# Fitting a minibinder to the β-sheet of CyaY

A tryptophan lies exposed on the β-sheet of the iron donor protein CyaY from Acidobacteriota, offering its broad ring among serines, asparagines and lysines. This surface is the target for an 81-residue minibinder, which meets it with a sheet of its own.

Target sequence: MDEQDFKKRADEALGTLRRLLMSAADDYGFDVDFNSGALGIEFEEPPAKFVISPNTPVRQIWVSAHARSYKLDWDVVENSFVHTESGKTLKDLIEDAIGKQVKEDVNL

Starting binder: SKEEYIEKLAEAIMELVDLVEKKGKPVSLIINGDKVEWILVKKEKDGTFEAVIWTEDDEAYVITFKKKDKDKVIELLKELL

Folding the sequences together gives this model.
């Protein structure tokens, strides 16, 4: 996938995730930060921050959550960014990470 | 040495902070063949800075620090790496 195609897909994926997160923020008690292409999810009690960012040179979305790194590739068949090792989509990973943090099932 | 590596990383992070200030947007550094693979630095709304540090061991850390507080960055990196 070339750089322009990656940028388009990543912008769409992060934009969609941002809208889902903004709608869910009050329900689960986190704040959403979106600053020049990097998406942040911040919790106060206990303190935590998750970061979702495109890494354009390698054509991946990289996620930081719970001291873990996740690298997601575009999957043409699934038409989404997927963490290949687990088979989880970006949305799945973030739901799991928030769920672990707030100790409840999360459905964005 | 580990101390020398941490010092070099902290210096790189402080240089990225200067670039964030100059460009007005997040900046990053990709490091090939190193324990730390990628560093993303951005300025927060309260004027502090955030660095996200991804390592080759599938770990990632978020640190927050004030502009020019290199000693804090060194302290945090020593604890994490």
């Amino acid at each position: 996938m070339d750089e322009q195609d990656f940028k388009k897909r990543a912008d769409e994926a992060l934009g969609t995730l941002r809208r889902l997160l903004m709608s869910a923020a009050d329900d689960y008690g986190f704040d959403v930060d979106f600053n020049s292409g990097a998406l942040g999810i911040e919790f106060e009690e206990p303190p935590a921050k998750f970061v979702i960012s495109p890494n354009t040179p390698v054509r991946q979305i990289w996620v930081s959550a719970h001291a873990r790194s996740y690298k997601l590739d575009w999957d043409v068949v699934e038409n989404s960014f997927v963490h290949t090792e687990s088979g989880k989509t970006l949305k799945d990973l973030i739901e799991d990470a928030i769920g672990k943090q707030v100790k409840e099932d999360v459905n964005l | 040495s580990k101390e020398e590596y941490i010092e070099k990383l902290a210096e790189a992070i402080m240089e990225l902070v200067d670039l964030v200030e100059k460009k007005g947007k997040p900046v990053s550094l990709i490091i090939n063949g190193d324990k730390v693979e990628w560093i993303l630095v951005k300025k927060e709304k309260d004027g502090t800075f955030e660095a996200v540090i991804w390592t080759e061991d599938d770990e990632a850390y978020v640190i927050t620090f004030k502009k020019k507080d290199k000693d804090k960055v060194i302290e945090l990196l020593k604890e994490l790496l």

All structures and binding effects here are computed predictions, and experiments might show something different.

At the start, binder Glu37, Trp38 and Trp54 gather around that tryptophan, target Trp62, while binder Asp58 and Ala60 form backbone hydrogen bonds with target Ser69 and Ala67, respectively. Each step changes the best binder so far, called the reference, and is compared with it. Changes are carried forward only when the variant becomes the new reference.

## Step 1

The changes are Trp38Val/Asp58Glu. Binder Trp38 rests against target Ser53, Asn55 and Trp62, while Asp58 pairs with the backbone of target Ser69 and lies near the like charge of target Glu85.

Predicted binding is much weaker, and the variant has no reliable placement on the target. Valine is probably too short to cover the same surface as tryptophan, although the longer acid may also contribute.

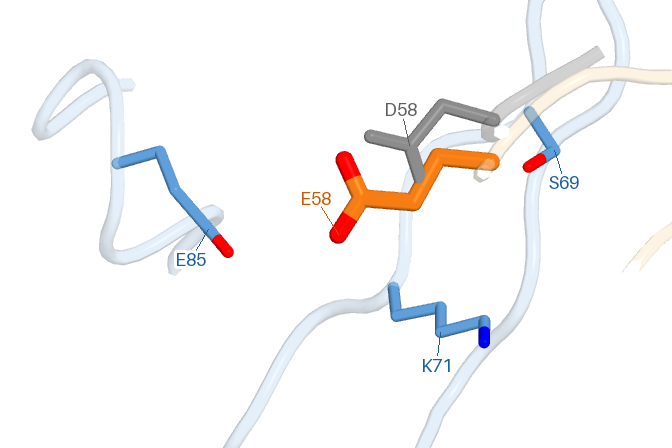
Binder Asp58Glu beside target Ser69, Lys71 and Glu85, with the old side chain gray, the new one orange and target residues blue. In every panel, a dashed line is a polar contact in that particular model; only those that persist from model to model count as bonds in the text.

## Step 2

Ile30Leu/Glu59His/Ala60Phe alters the binder's first and fourth strands. Ile30 contacts target Pro57, Glu59 grazes target Ala67, Arg68 and Ser69, and Ala60 sits against target Ser64 and Ser69.

The combination is predicted to destabilize the complex severely, leaving no trustworthy contacts to inspect. The backbones run close together at binder position 60, so a phenyl ring may not fit there.

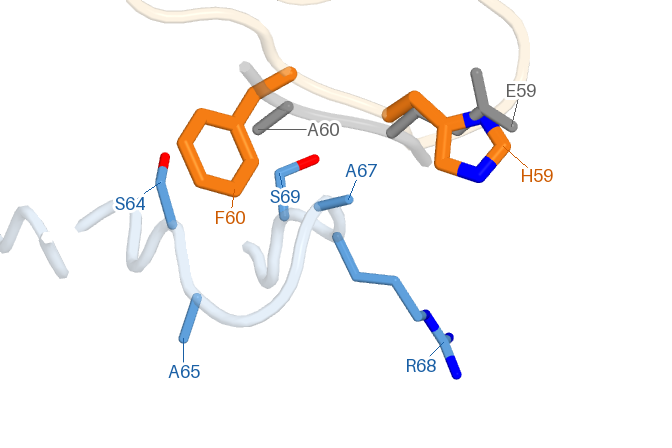
Binder Ala60Phe and Glu59His with target Ser64, Ala67, Arg68 and Ser69.

## Step 3

Next comes Glu44Gln/Glu50Gln/Ala60Ser. Both binder glutamates form salt bridges with target Lys49, and Glu44 also lies near the negative charge of target Asp33. Ala60 touches target Ser64 and Ser69.

Predicted binding is greatly improved, and this variant becomes the reference. Binder Ser60 keeps alanine's contacts and adds hydrogen bonds to target Ser64 and the backbone of target Arg68. Target Lys49 now hydrogen-bonds with binder Gln44 and rests against binder Val62, while binder Gln50 makes little contact. A small hydroxyl in a tight polar spot and less repulsion from target Asp33 are both plausible causes, but their effects cannot be separated.

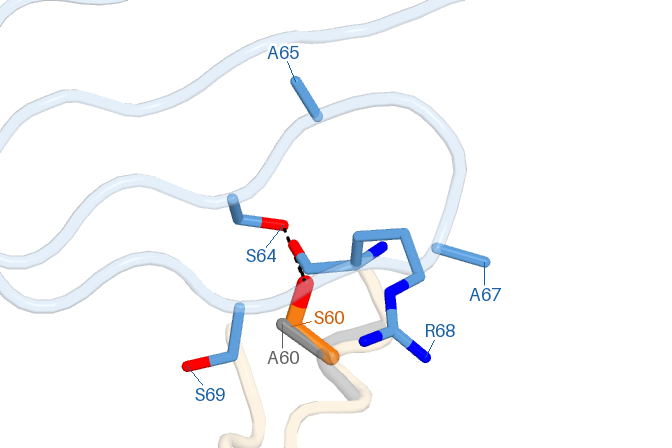
Binder Ala60Ser among target Ser64, Ala67, Arg68 and Ser69.

## Step 4

Lys42Thr/Trp54His affects the binder's second and third strands. Lys42 forms a salt bridge with target Asp33, and Trp54 lies across target Trp62, Ser64 and Ser69.

Predicted binding is sharply reduced, and no dependable binding mode emerges. Histidine's smaller, more polar ring probably cannot replace the broad contact of an indole, though the threonine may share responsibility.

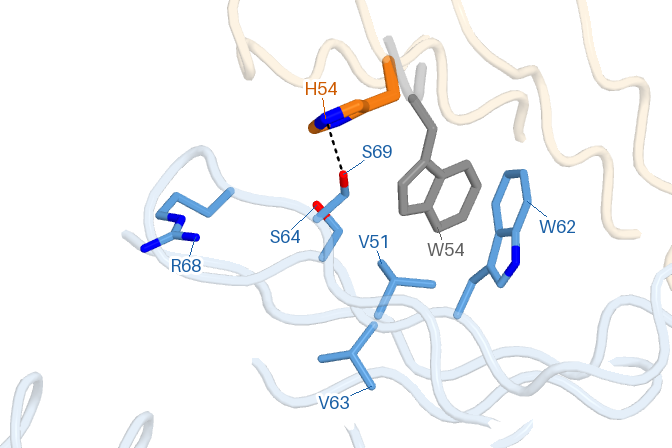
Binder Trp54His with target Val51, Trp62, Ser64 and Ser69.

## Step 5

In Trp38Asn/Gln44Trp, tryptophan trades one place on the binder's second strand for another. Trp38 covers target Ser53, Asn55 and Trp62, and Gln44 hydrogen-bonds to target Lys49.

The pair is predicted to weaken binding considerably. Binder Trp44 meets target Asp33, Gly40, Glu42 and Lys49, and binder Pro26 and Lys45 gain contacts, but Asn38 retains only target Trp62. New contacts at the edge of the site may be poor compensation for those lost at its centre.

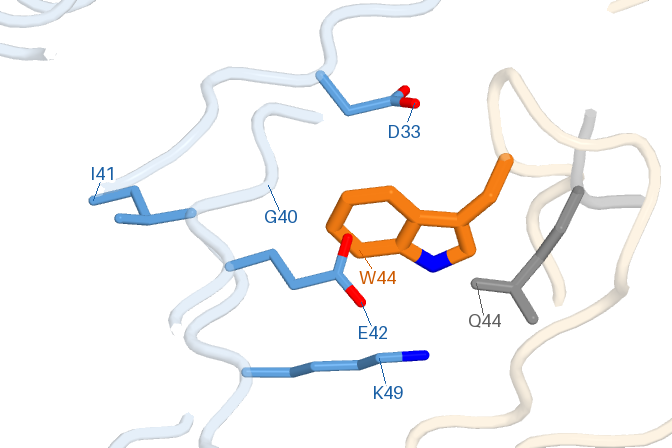
Binder Gln44Trp near target Asp33, Gly40, Glu42 and Lys49.

## Step 6

This step makes Pro26Tyr/Glu37Ile. Pro26, in a binder loop, leans on target Asn35 and Ser36. Binder Glu37 lies against target Trp62 and forms a salt bridge with target Lys71.

Predicted binding is far weaker. Binder Tyr26 contacts target Ser36, Gly37 and Ala38, while Ile37 still touches target Trp62 but offers the lysine no polar partner. That loss could explain the result, as could removing proline's restraint on the loop.

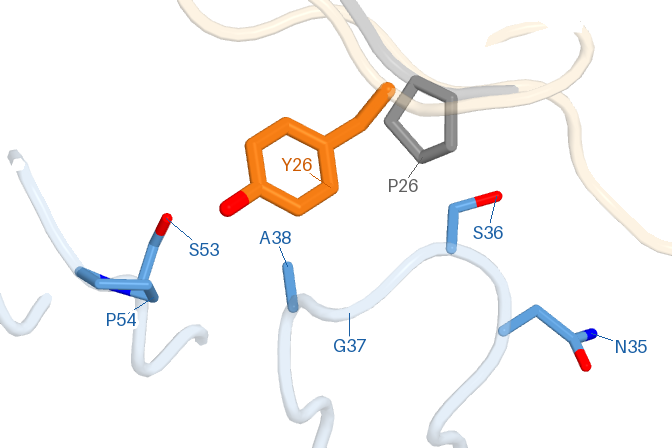
Binder Pro26Tyr beside target Asn35, Ser36, Gly37 and Ala38.

## Step 7

Glu37Lys/Asp58Tyr/Thr64Tyr replaces three polar binder residues. Glu37 pairs with target Lys71, Asp58 bonds through its backbone to target Ser69, and Thr64 hydrogen-bonds to target Lys49.

These changes are predicted to destabilize the complex greatly, and the binder's position becomes uncertain. Binder Lys37 would plausibly repel target Lys71, and the tyrosines may crowd the interface.

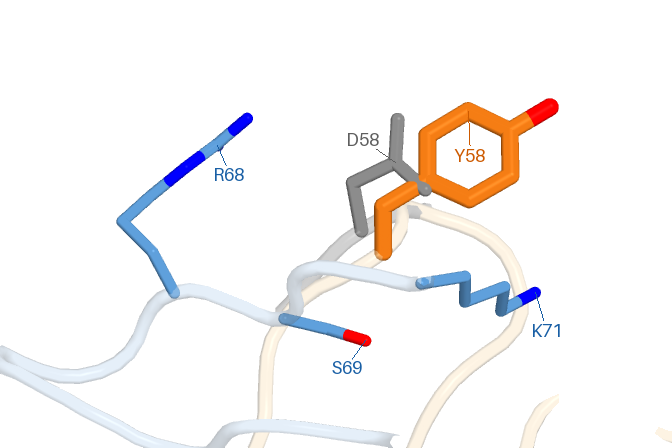
Binder Asp58Tyr, overlaid on the reference pose, with target Arg68, Ser69 and Lys71.

## Step 8

The next pair is Ile30Tyr/Trp54Thr. Binder Ile30 touches Pro57 in a target helix, and binder Trp54 spans target Trp62, Ser64 and Ser69.

Predicted binding is greatly reduced, with no convincing arrangement of the two chains. As in step 4, a smaller residue replaces binder Trp54, which suggests that its large ring matters, although neither step changes it alone.

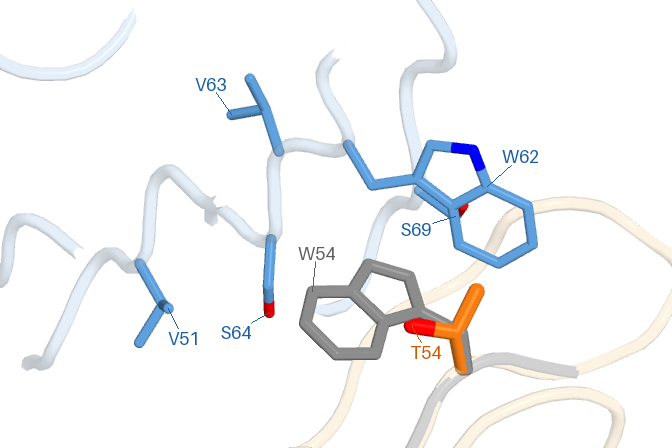
Binder Trp54Thr, superimposed on the reference pose, with target Trp62, Val63, Ser64 and Ser69.

## Step 9

Pro26Ser/Ser60Trp changes a binder loop and the fourth strand. Pro26 contacts target Asn35 and Ser36, while Ser60 hydrogen-bonds to target Ser64 and the backbone of target Ala67 and Arg68.

The variant has much weaker predicted binding and cannot be placed with confidence. Tryptophan lacks serine's hydroxyl and probably needs more room than this spot offers. A looser loop may add to the cost.

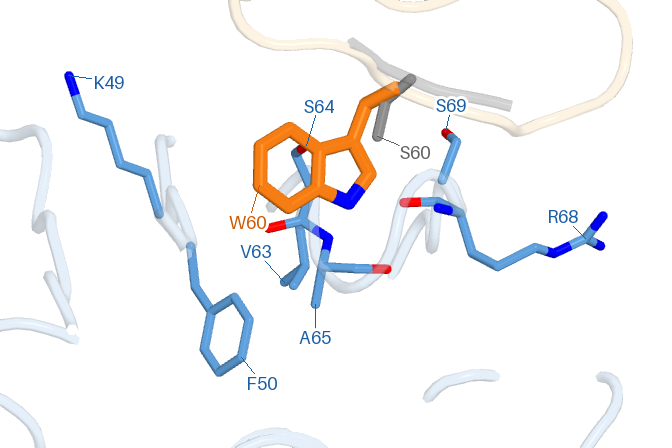
Binder Ser60Trp, laid onto the reference pose, with target Lys49, Ser64, Arg68 and Ser69.

## Step 10

Lys42Met/Gln50Glu removes a positive charge and restores a negative one. Binder Lys42 pairs with target Asp33, whereas Gln50 only brushes target Lys49 and Val51.

Predicted binding is stronger, and the variant becomes the reference. Binder Glu50 regains its salt bridge with target Lys49, and Met42 lightly touches target Asn35, Ala38 and Val51. The bridge to target Asp33 thus appears dispensable, and step 3 may have succeeded despite its Glu50Gln change.

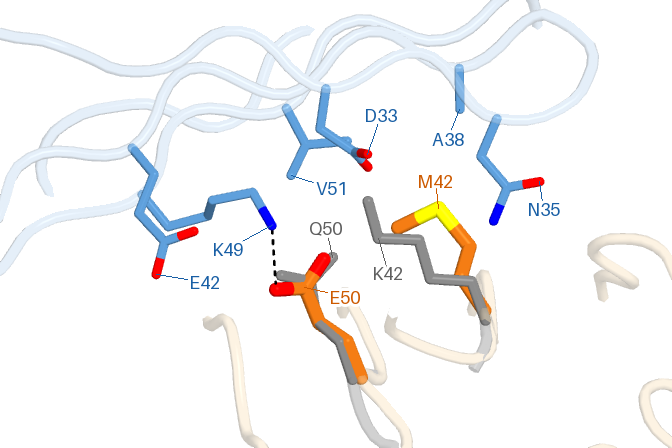
Binder Lys42Met and Gln50Glu with target Asp33, Asn35, Lys49 and Val51.

## Step 11

Here the changes are Lys25Leu/Ser60Glu. Binder Lys25 scarcely reaches target Ser36, while Ser60 nestles against target Ser64 and Ser69.

Together they are predicted to weaken binding severely, and no well-defined complex results. Since the lysine makes so little contact, the likelier cause is glutamate, which brings extra length and a charge into a confined space.

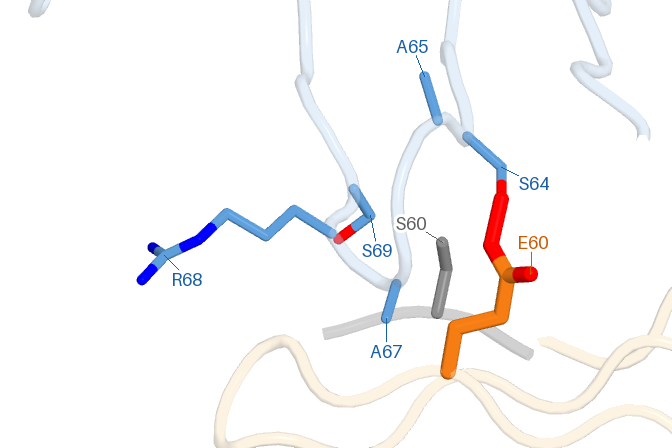
Binder Ser60Glu beside target Ser64, Ala67, Arg68 and Ser69.

## Step 12

Met42Tyr/Ser60Leu enlarges two binder side chains. Met42 skims target Asn35, Ala38 and Val51, and the Ser60 hydroxyl bonds to target Ser64 and the backbone of target Arg68.

Predicted binding is reduced by a wide margin, and the bound geometry is unresolved. Leucine is uncharged, so size may be the difficulty it shares with glutamate at binder position 60. The tyrosine's part remains unknown.

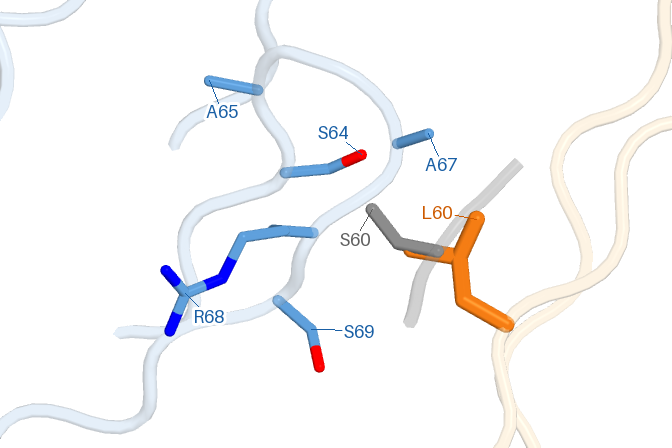
Binder Ser60Leu with target Ser64, Ala65, Arg68 and Ser69.

## Step 13

Ile30Asn/Trp38Arg exchanges two hydrophobic binder residues for polar ones. Ile30 rests on target Pro57, and Trp38 on target Ser53, Asn55 and Trp62.

The pair is predicted to stabilize the complex and is carried into the new reference. Binder Asn30 hydrogen-bonds to target Asn55. Binder Arg38 still lies against target Asn55 and Trp62, and it hydrogen-bonds to target Ser53 and the backbone of target Pro54. Elsewhere, binder Met42 settles onto target Val51, and binder Pro26 leaves target Ser36.

Arginine probably suits this partly polar patch because its long chain preserves packing while its tip donates hydrogen bonds. Asn30 may contribute to the gain as well.

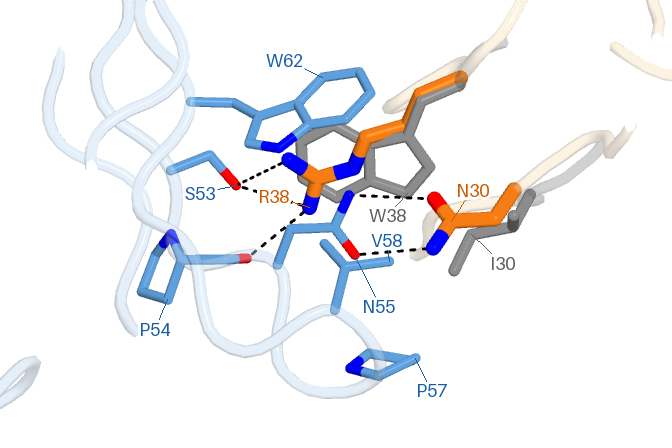
Binder Trp38Arg and Ile30Asn with target Ser53, Pro54, Asn55, Pro57 and Trp62.

## Step 14

Asp57Trp/Asp58Asn/Ser60His alters one short stretch of the binder. Asp57 grazes target Arg68, the Asp58 backbone bonds to target Arg68 and Ser69, and Ser60 bonds to target Ser64 and the nearby backbone.

Predicted binding is much weaker, and no credible pose is found. Histidine fits the pattern of bulky residues faring poorly at binder position 60, although the changes also remove negative charge near target Arg68.

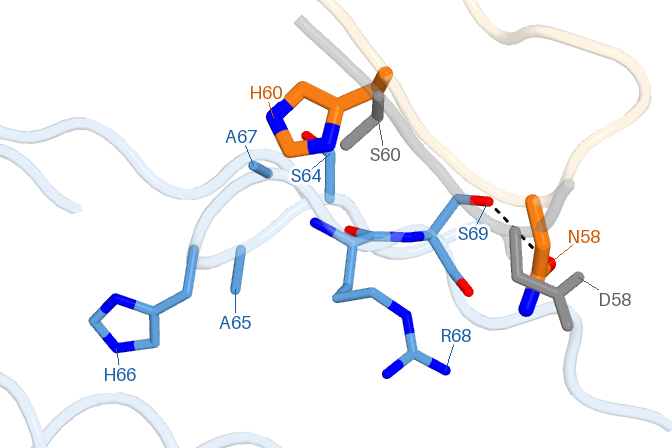
Binder Ser60His and Asp58Asn alongside target Ser64, Ala67, Arg68 and Ser69.

## Step 15

The set Asn30Tyr/Leu40Ala/Asp58Asn spans three binder strands. Asn30 hydrogen-bonds to target Asn55, Leu40 lightly contacts target Ala38, Val51 and Ser53, and the Asp58 backbone engages target Arg68 and Ser69.

It is predicted to destabilize the complex substantially. Binder Tyr30 keeps the bond to target Asn55 and reaches target Pro57, but Ala40 has no lasting contact, and Asn58 loses the bond to target Arg68. Binder Met42 also leaves target Val51, and binder Trp54 loses a hydrogen bond to the backbone of target Val63. Such scattered losses suggest a shift in how the binder sits.

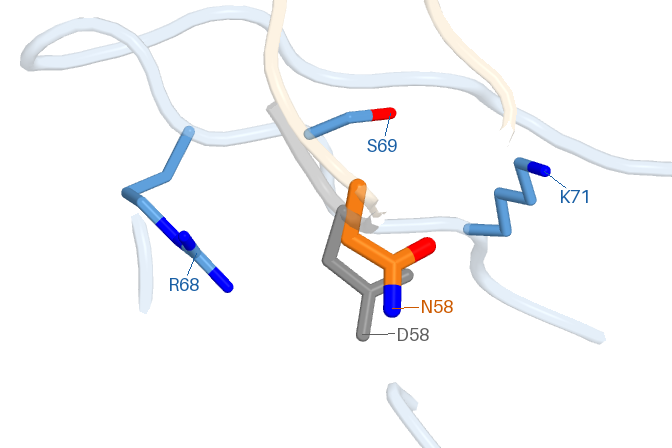
Binder Asp58Asn near target Arg68, Ser69 and Lys71.

## Step 16

Arg38Glu/Ser60Phe revisits two binder positions. Arg38 hydrogen-bonds to target Ser53 and the backbone of target Pro54, while Ser60 bonds to target Ser64 and the backbone of target Arg68.

Predicted binding is far weaker, leaving the interface undefined. Glutamate cannot donate hydrogen bonds as arginine does, and phenylalanine is probably too large, so either could be responsible.

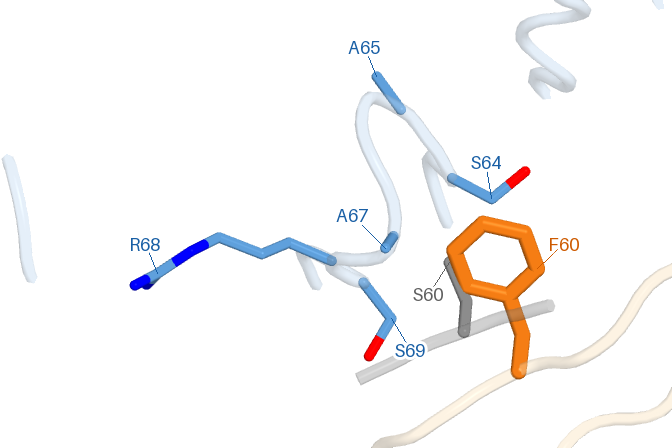
Binder Ser60Phe among target Ser64, Ala67, Arg68 and Ser69.

## Step 17

This step introduces Glu37Gln/Asp57Glu. Binder Glu37 touches target Trp62 and forms a salt bridge with target Lys71, while Asp57 has only marginal contact with target Arg68.

Predicted binding is essentially unchanged, so the reference stays. Binder Gln37 keeps the packing and hydrogen-bonds to target Lys71, and Glu57 remains peripheral. A neutral polar partner seems to serve this lysine about as well as a charged one.

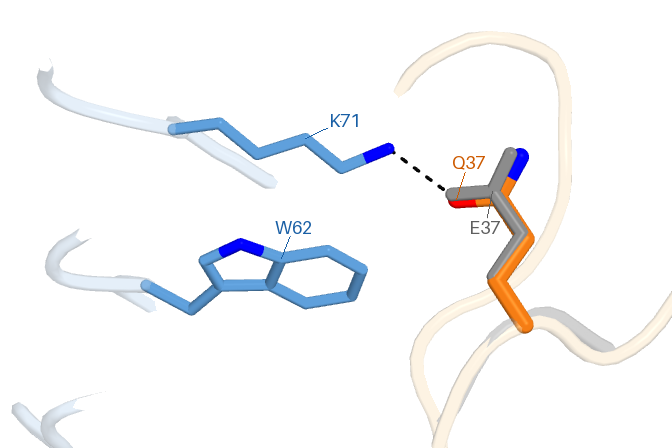
Binder Glu37Gln with target Trp62 and Lys71.

## Step 18

Gln44Asn/Glu50Asp shortens two binder side chains. Gln44 now only brushes target Lys49, whereas Glu50 lies along that lysine and forms a salt bridge with it.

Predicted binding is about the same, and the changes are not kept. Binder Asp50 preserves the bridge, though near the like charge of target Glu42, and Asn44 makes little contact. Charge pairing appears to matter more here than exact length.

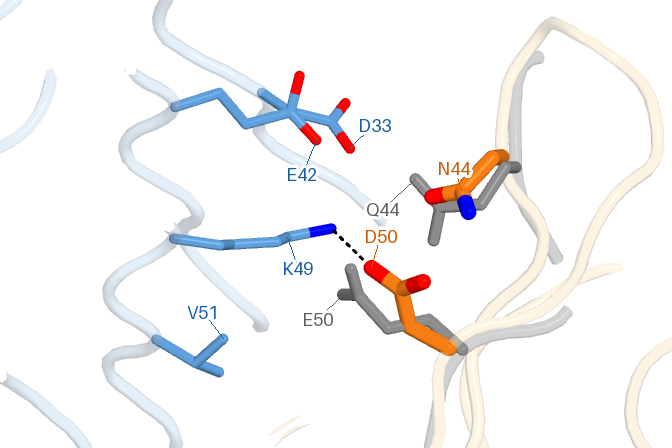
Binder Glu50Asp and Gln44Asn with target Asp33, Glu42, Lys49 and Val51.

## Step 19

Arg38Trp/Ser60Ala restores two starting residues. The side chain of binder Arg38 hydrogen-bonds to target Ser53 and Pro54, and that of binder Ser60 to target Ser64 and Arg68.

The reversal is predicted to weaken binding. Binder Trp38 and Ala60 both fit against the target, and the backbone bond to target Ala67 survives, but the side-chain hydrogen bonds disappear and binder Met42 loses target Val51. This supports a role for those polar contacts without showing which position matters more.

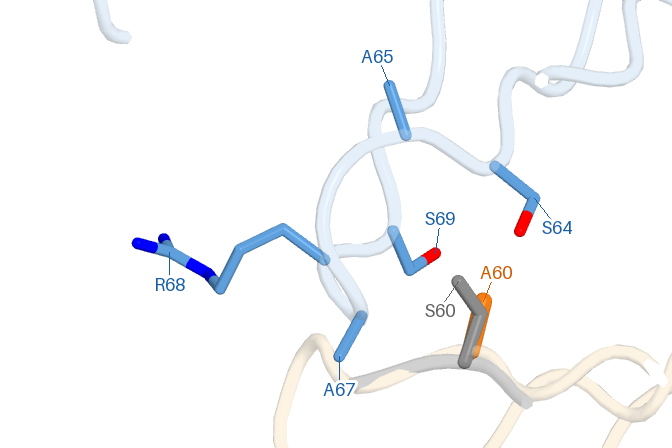
Binder Ser60Ala beside target Ser64, Ala67, Arg68 and Ser69.

## The final design and what CyaY favors

The best design is the reference from step 13, whose predicted binding is much stronger than that of the starting binder and whose interface is modelled with confidence. It carries Ile30Asn/Trp38Arg/Lys42Met/Glu44Gln/Ala60Ser, with binder position 50 back at its original glutamate.

Final binder: SKEEYIEKLAEAIMELVDLVEKKGKPVSLNINGDKVERILVMKQKDGTFEAVIWTEDDESYVITFKKKDKDKVIELLKELL

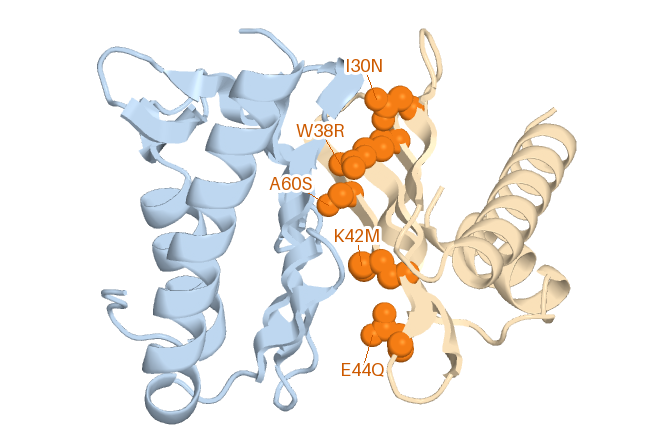
The whole final complex, with the target pale blue, the binder pale orange and side chains that differ from the start as orange spheres.

Because every step combines changes, preferences at single positions are inferences. Around target Trp62, the predictions favor a broad aromatic ring at binder position 54 and a long hydrogen-bond donor, arginine, at 38, with binder Asn30 engaging target Asn55. Where binder positions 58 and 60 pair with the target backbone, they favor keeping Asp58 and placing a small residue, preferably serine, at 60.

Toward the edges, the predictions favor an acid at binder position 50 for target Lys49, glutamate or glutamine at 37 for target Lys71, and a neutral amide at 44. Binder Met42 and Val52 supply nonpolar contact with target Val51.

The binder changes to avoid, on these predictions, are bulky residues at 60, smaller ones at 54, short or acidic ones at 38, hydrophobic or positive ones at 37, and possibly any replacement of Pro26.